The target was a HigA family addiction module antitoxin from the Terrabacteria group.

Target sequence: MHIAYRLAKEIHIPQSRISDILSGERGITADTAMRFAMYFGTTPQFWLNIQNQYDLDMLKVSGKIVNMSDIRPYNLMQG

Starting nanobody sequence: QVQLQESGGGLVQAGGSLRLSCTYSGQTFSVRGAGWFRQAPGKERETVATILIKYGGTQYADAVKGRFTISRDNAKDTVYLEMNSLKPEDTAVYYCASFSLSPKVGSLVNWGQGTQVTVSS

In silico complex, binder last:
């Protein structure tokens, strides 16, 4: 809890938000990404891209892509 | 957990080059970003470079742009820092960090123990 408590204090958000992000119950928002960027010396885009990588990996691991197999690519048709 | 081991530091003359390596072990699948940081005696730690593990996007501190290159070899779970045209001002302990987002890892950032780089004039 030491690292999460100190992080939450230093970036001025509730410790519960940090805990929820670490547990996977809450995603990293633009506001949180900016705060992480300021604290860790990265860009906010670094953190948002990390979240994007995680979300896509979880979708693939979950097997939910099979439920999307009926989605057809967009076709331009004569009107 | 993710553990990191840095290597490749040492003593080099100004104008010289070094390559630092950082190898991840443990739950390496969870590593989504990495970076190199440095701290000189009596100074705050500063960011040197970051990289997105899967997508490869990089970012550099202004002081090292054009001289340092961060890269990764995902097959070896390794991130590198190629340091060229070294200056005495680059003297510091260099730390590797991993950035994870996974419920099972329990930590957002993991740090290595550091490797000393000393640049003599």
């Amino acid at each position: 809890m030491h690292i999460a408590y100190r992080l939450a204090k230093e970036i001025h958000i509730p410790q519960s938000r940090i805990s929820d992000i670490l547990s996977g119950e809450r995603g990293i928002t633009a506001d949180t990404a900016m705060r992480f960027a300021m604290y860790f010396g990265t860009t906010p885009q670094f953190w948002l891209n990390i979240q994007n990588q995680y979300d896509l990996d979880m979708l693939k691991v979950s097997g939910k892509i099979v439920n999307m197999s009926d989605i057809r690519p967009y076709n331009l048709m004569q009107g | 957990q993710v553990q990191l081991q840095e290597s490749g530091g040492g003593l080099v003359q100004a104008g010289g080059s070094l390559r630092l390596s950082c190898t991840y072990s443990g739950q390496t699948f969870s590593v989504r970003g990495a970076g190199w940081f440095r701290q000189a005696p009596g100074k705050e730690r500063e960011t040197v470079a970051t990289i997105l593990i899967k997508y490869g996007g990089t970012q550099y501190a202004d002081a090292v742009k054009g001289r340092f290159t961060i890269s990764r070899d995902n097959a070896k779970d390794t991130v590198y820092l190629e340091m060229n045209s070294l200056k005495p001002e680059d003297t510091a302990v260099y730390y590797c960090a991993s950035f994870s987002l996974s419920p099972k890892v329990g930590s957002l950032v993991n740090w290595g123990q550091g490797t000393q780089v000393t640049v003599s004039s």

All structures and binding outcomes described here were computed, not measured.

Step 1 changed T to L at position 50 and K to E at position 54, both in the binder's CDR2, and predicted affinity was about level with that of the starting design. L50 kept the threonine's contact with target F46 and also reached target T42. E54 kept a backbone hydrogen bond to target Q53, but put a negative charge beside target D57, where the lysine had formed a salt bridge. Added packing may have offset the poorer charge pairing, though neither replacement was tried alone. The starting design remained the template, meaning the best design so far and the basis for the next step.

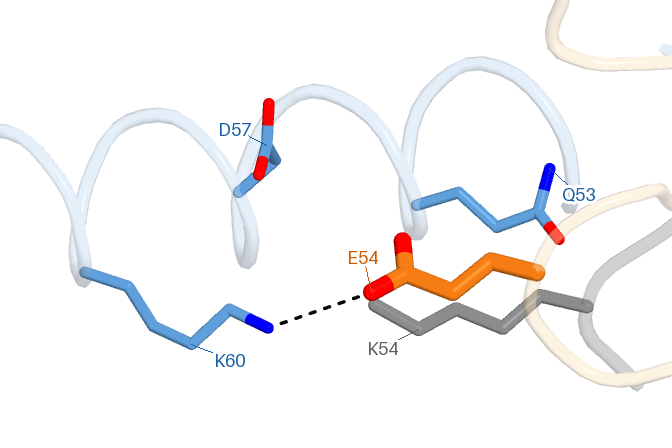
K to E at position 54 near target Q53, D57 and K60, with the old side chain in gray, the new one in orange and target residues in blue. Dashes in these pictures mark polar contacts in a single prediction; the discussion ignores those that don't recur across predictions.

Step 2 changed F to R at position 29 in CDR1 and F to Y at position 99 in CDR3, after which predicted binding was weaker. Binder F29 had made no steady contact, whereas F99 had rested against target F40, F46 and W47. The variant could not be placed reliably on the target. A hydroxyl may have been costly to bury among those aromatic rings, but the arginine could also have contributed. The template was kept.

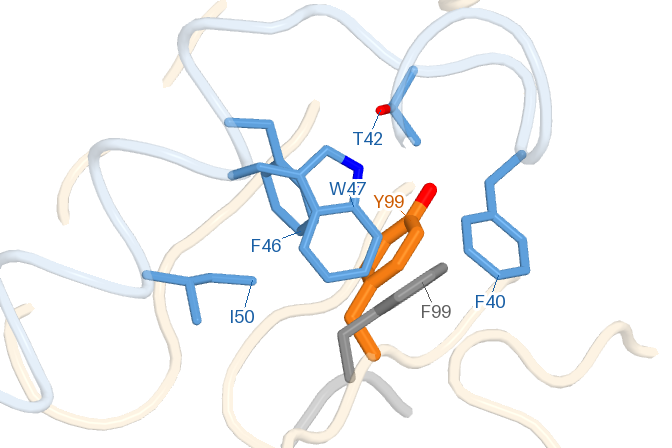
F to Y at position 99, with target F40, T42, F46, W47 and I50.

Step 3 changed L to Q at position 108 in CDR3, and the variant was predicted to bind worse than the template. The leucine had packed against target L22, F36 and W47, and with glutamine no dependable pose emerged. As the only replacement, it suggested that this hydrophobic patch was a poor home for an amide, which needs hydrogen-bond partners once it leaves water. Leucine stayed.

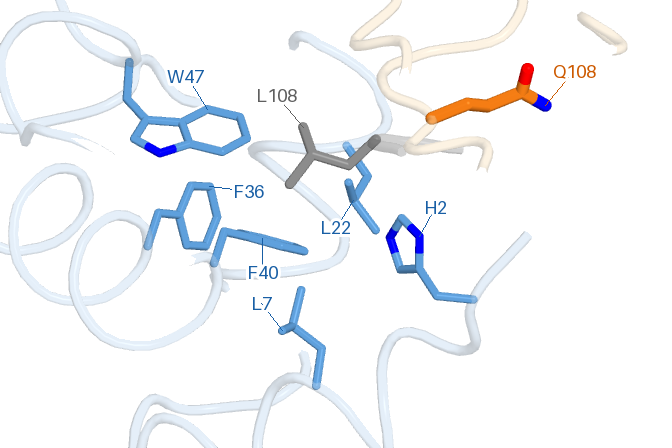
L to Q at position 108, with target L7, L22, F36, F40 and W47.

Step 4 changed T to V at position 50 and Q to S at position 59, both in CDR2, and modelled affinity was roughly maintained relative to the template. Valine, close to threonine in shape, lay against target F46 just as threonine had. The shorter serine only grazed target T43, against which the glutamine had packed. Neither the hydroxyl at binder position 50 nor the long side chain at 59 appeared essential, but the template did not change.

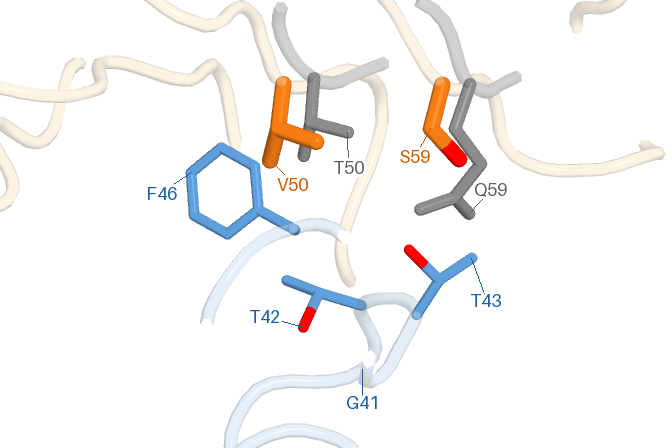
T to V at position 50 and Q to S at position 59, with target G41, T42, T43 and F46.

Step 5 changed P to R at position 103 in CDR3, and computed binding was about the same. The proline had touched target S23 and Y54, while the arginine kept only S23 and formed no salt bridge. Tolerance of so different a side chain suggested that this position carried little of the interface. The template kept its proline.

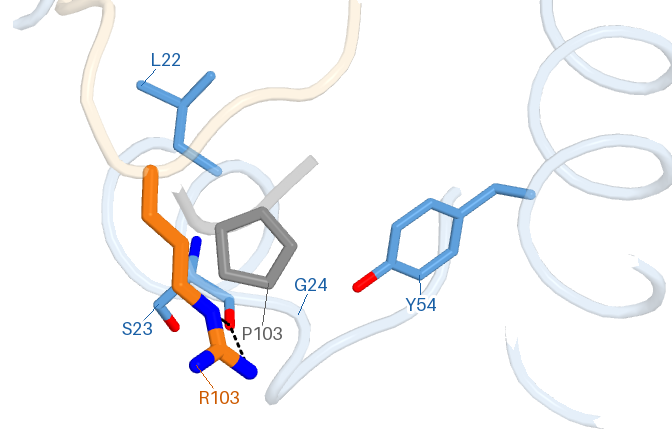
P to R at position 103, with target L22, S23, G24 and Y54.

Step 6 changed R to Y at position 32 in CDR1 and L to I at position 101 in CDR3, and according to the prediction this variant bound better than the template. Y32 kept the arginine's packing against target I50 and Y54 and its backbone hydrogen bond to target Q53. It exchanged the salt bridge with target D57 for a hydrogen bond, and added packing against both Q53 and D57. I101 held on to target I50 and Y54 but gave up I28 and Q51. Nearby, binder L52 and the backbone of Y55 gained contact with target Q53. Tyrosine plausibly suited this helix by covering its nonpolar surface while still offering a polar group to the aspartate, although the replacements were not separated. Both entered the template.

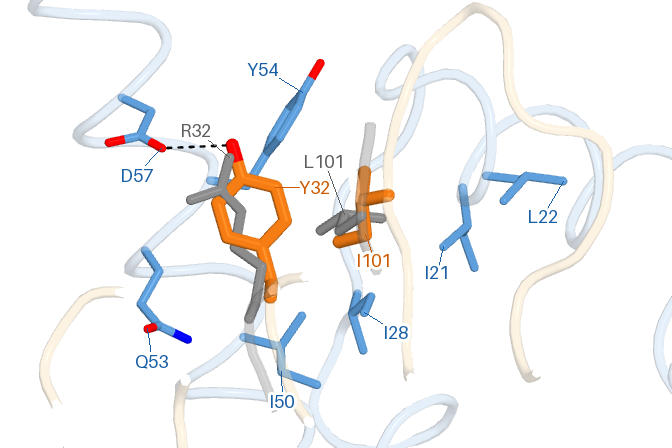
R to Y at position 32 and L to I at position 101, with target I28, I50, Q53, Y54 and D57.

Step 7 changed L to H at position 52 in CDR2 and L to M at position 108 in CDR3, and predicted affinity fell below that of the new template. H52 still met target F46 and N49 but no longer Q53. M108 retained target F36, F40 and W47 and added L22. Meanwhile, the backbones of binder Y32, K54 and Y55 all lost their hydrogen bonds to target Q53. That loss probably outweighed the extra packing, whichever replacement caused it, and neither was kept.

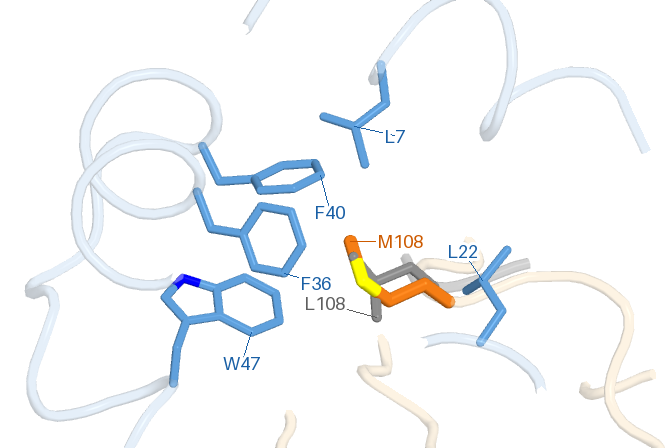
L to M at position 108, with target L7, L22, F36, F40 and W47.

Step 8 changed G to A at position 33 in CDR1 and V to L at position 105 in CDR3, and modelled binding was weaker. The alanine's methyl group pressed against target F46 and I50, which the glycine had only brushed, while position 105 had no steady contact before or after. Binder L52 lost its packing with target Q53, as did binder P103 with target S23. Even a methyl may have nudged the loops out of place, but the contacts did not settle the cause. The template stood.

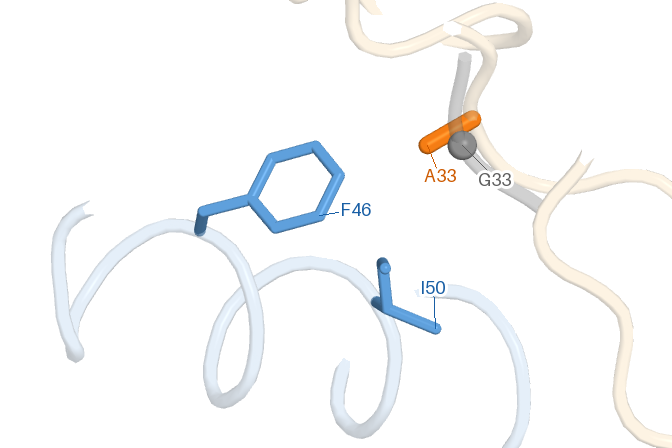
G to A at position 33, with target F46 and I50.

Step 9 changed Q to D at position 59 in CDR2 and F to D at position 99 in CDR3, giving a variant predicted to bind far worse than the template. Q59 had packed against and hydrogen-bonded to target T43, and F99 had lain against target T42, F46 and W47. No trustworthy arrangement was found for the variant. The likeliest explanation was the cost of burying a carboxylate against aromatic side chains, though D59 may have added to it. Both replacements were dropped.

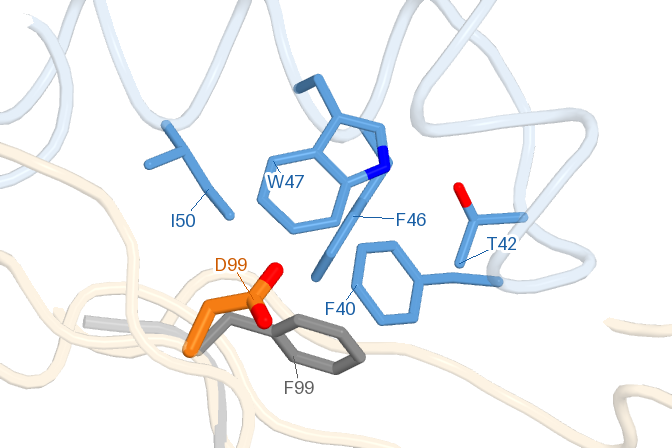
F to D at position 99, with the variant laid onto the template's pose beside target F40, T42, F46, W47 and I50.

Step 10 changed G to H at position 106 in CDR3, and computed affinity increased over the template. The glycine had skimmed target H2 and L22, and the histidine made only a glancing contact with L22. Elsewhere, binder framework residue T47 gained a hydrogen bond to the backbone of target F40. The local contacts did not explain the gain, although replacing a flexible glycine may have steadied the loop. H106 joined the template.

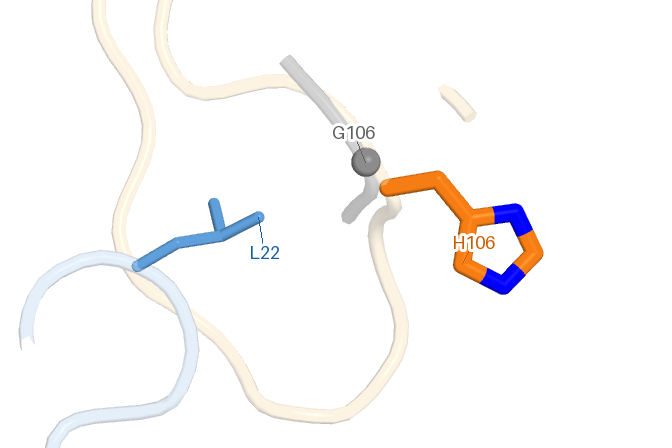
G to H at position 106, with target L22.

Step 11 changed Y to R at position 32 in CDR1 and S to T at position 107 in CDR3, and predicted binding was far weaker. Arginine restored the salt bridge with target D57 but lacked the tyrosine's packing against Q53 and D57, and binder L52 also came away from target Q53. T107, like the serine, scarcely reached target I3 and L22. The contacts hinted that covering the helix mattered more than pairing charges, though an effect of threonine on the loop could not be excluded. The template was unchanged.

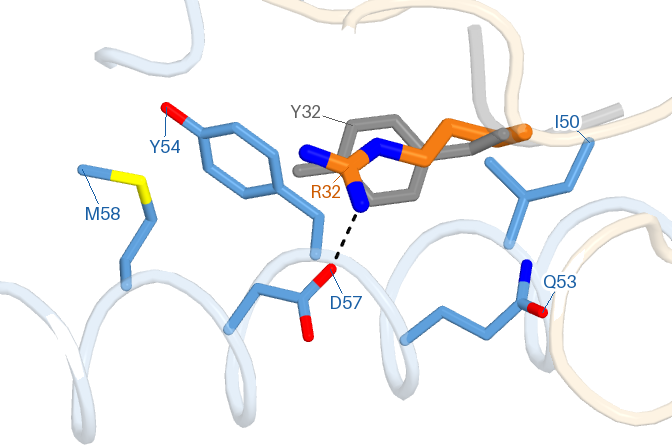
Y to R at position 32, with target I50, Q53, Y54, D57 and M58.

Step 12 changed V to W at position 109 in CDR3, and by prediction the variant bound worse than the template. The valine had touched only target F40, whereas the tryptophan also reached F46 and W47. Wider contact therefore did not help. The large ring may have crowded a surface already occupied by binder F99, and valine was retained.

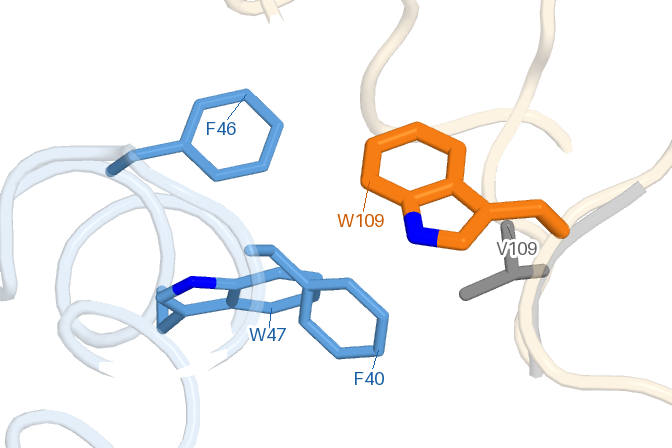
V to W at position 109, with target F40, F46 and W47.

Step 13 changed Y to V at position 32 in CDR1 and L to V at position 108 in CDR3, and expected affinity dropped sharply relative to the template. Y32 had spanned target I50, Q53, Y54 and D57, and L108 had reached target F36 and W47. The variant had no convincing placement. Valine was presumably too short at one or both sites, and it could not replace the tyrosine's hydrogen bond to target D57. Neither replacement went forward.

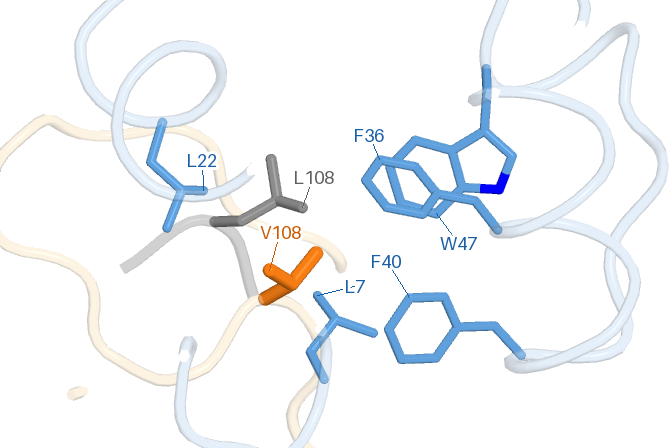
L to V at position 108, with target L7, L22, F36, F40 and W47.

Step 14 changed F to S at position 29 in CDR1 and F to V at position 99 in CDR3, after which modelled binding was stronger. Position 29 still made no steady contact. V99 met the same target residues as the phenylalanine, F46, W47 and I50, while binder L108 gained packing with target L22 and binder framework W111 with target F40. A smaller, still nonpolar side chain may have let these neighbours settle closer, consistent with the setbacks when tyrosine or aspartate was present. The serine's share was unknown, and both replacements entered the template.

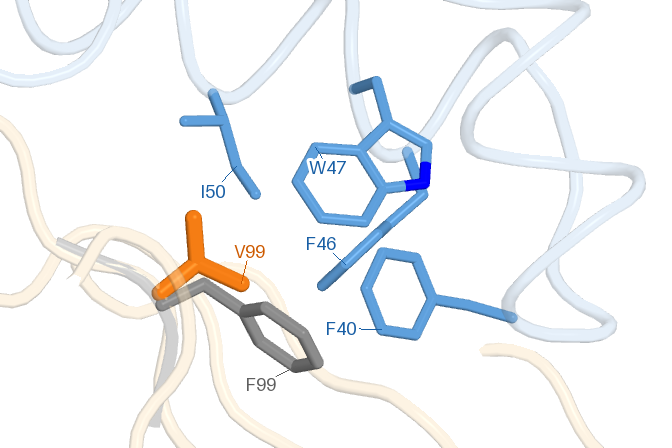
F to V at position 99, with target F40, F46, W47 and I50.

Step 15 changed S to L at position 107 in CDR3, and the variant was predicted to bind far worse than the template. The serine had hardly met target L22, while the leucine packed against target L22, I28 and F36. The binder shifted, gaining further CDR3 contacts but losing the backbone hydrogen bonds from its Y32 and K54 to target Q53, along with the packing of its L52 there. Filling this patch seemed to draw the binder away from a more valuable grip. Serine stayed.

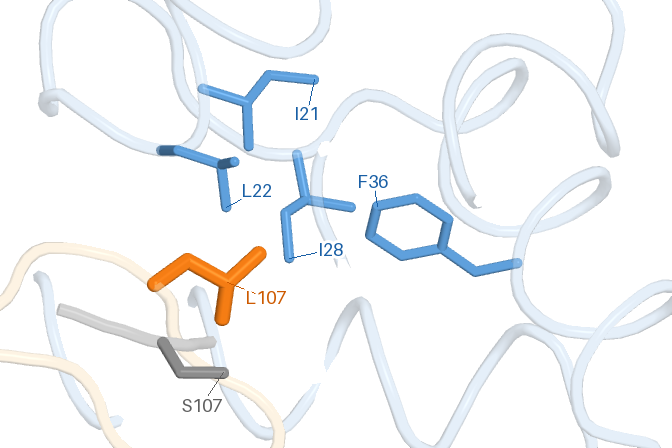
S to L at position 107, with the old binder laid onto the new pose beside target I21, L22, I28 and F36.

Step 16 changed Y to R at position 32 in CDR1 and S to I at position 102 in CDR3, and computed affinity fell far below the template's. The tyrosine had covered target I50, Q53, Y54 and D57, and S102 had shared a backbone-to-backbone hydrogen bond with target L22. The variant's pose was too uncertain to interpret. Loss of the ring, distortion of the loop by a branched side chain, or both could have been responsible, and the template was kept.

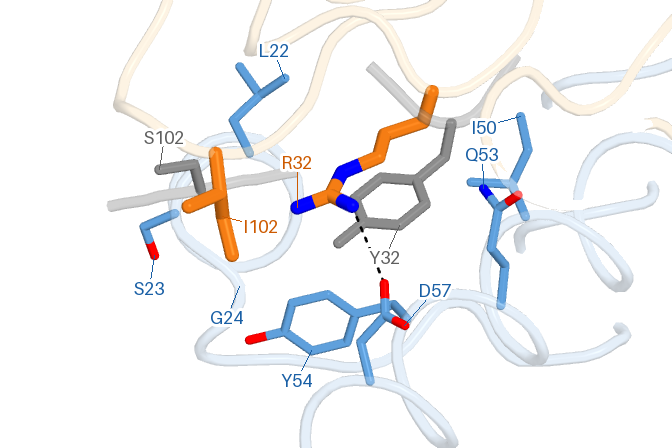
Y to R at position 32 and S to I at position 102, with target L22, S23, I50, Q53, Y54 and D57.

The best design overall was the template from step 14. It carried F to S at position 29, R to Y at position 32, F to V at position 99, L to I at position 101 and G to H at position 106. It was predicted to bind far better than the starting design, with a confidently modelled interface.

Final sequence: QVQLQESGGGLVQAGGSLRLSCTYSGQTSSVYGAGWFRQAPGKERETVATILIKYGGTQYADAVKGRFTISRDNAKDTVYLEMNSLKPEDTAVYYCASVSISPKVHSLVNWGQGTQVTVSS

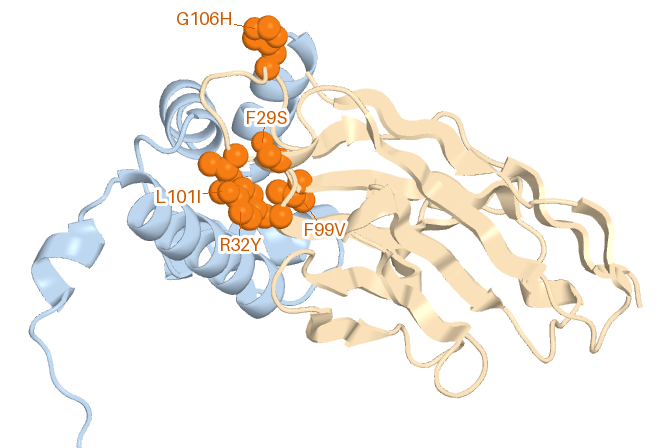
The whole final complex, with the target in pale blue, the binder in pale orange and the side chains that differ from the start as orange spheres.

Taken together, the predictions favored a firm hold on the target helix bearing I50, Q53, Y54 and D57. The best arrangement placed tyrosine at binder position 32 and aliphatic side chains at 52 and 101, with the binder backbone at 32 and 53 to 55 hydrogen-bonded to target Q53. Against the hydrophobic surface of target L22, F36, F40, F46 and W47, they favored nonpolar side chains of moderate size: valine at binder positions 99 and 109 and leucine at 108, supported by framework W111. Histidine was preferred to glycine at binder position 106, while positions 50, 54, 59 and 103 showed some tolerance.

The predictions disfavored designs with polar or charged side chains at binder positions 99 or 108, arginine or valine at 32, or much added bulk at 107 or 109, though the evidence at 32 and 99 came only from paired replacements. Extra contacts were not enough to improve predicted binding, and variants that gained them while losing the backbone hydrogen bonds to target Q53 fared worse.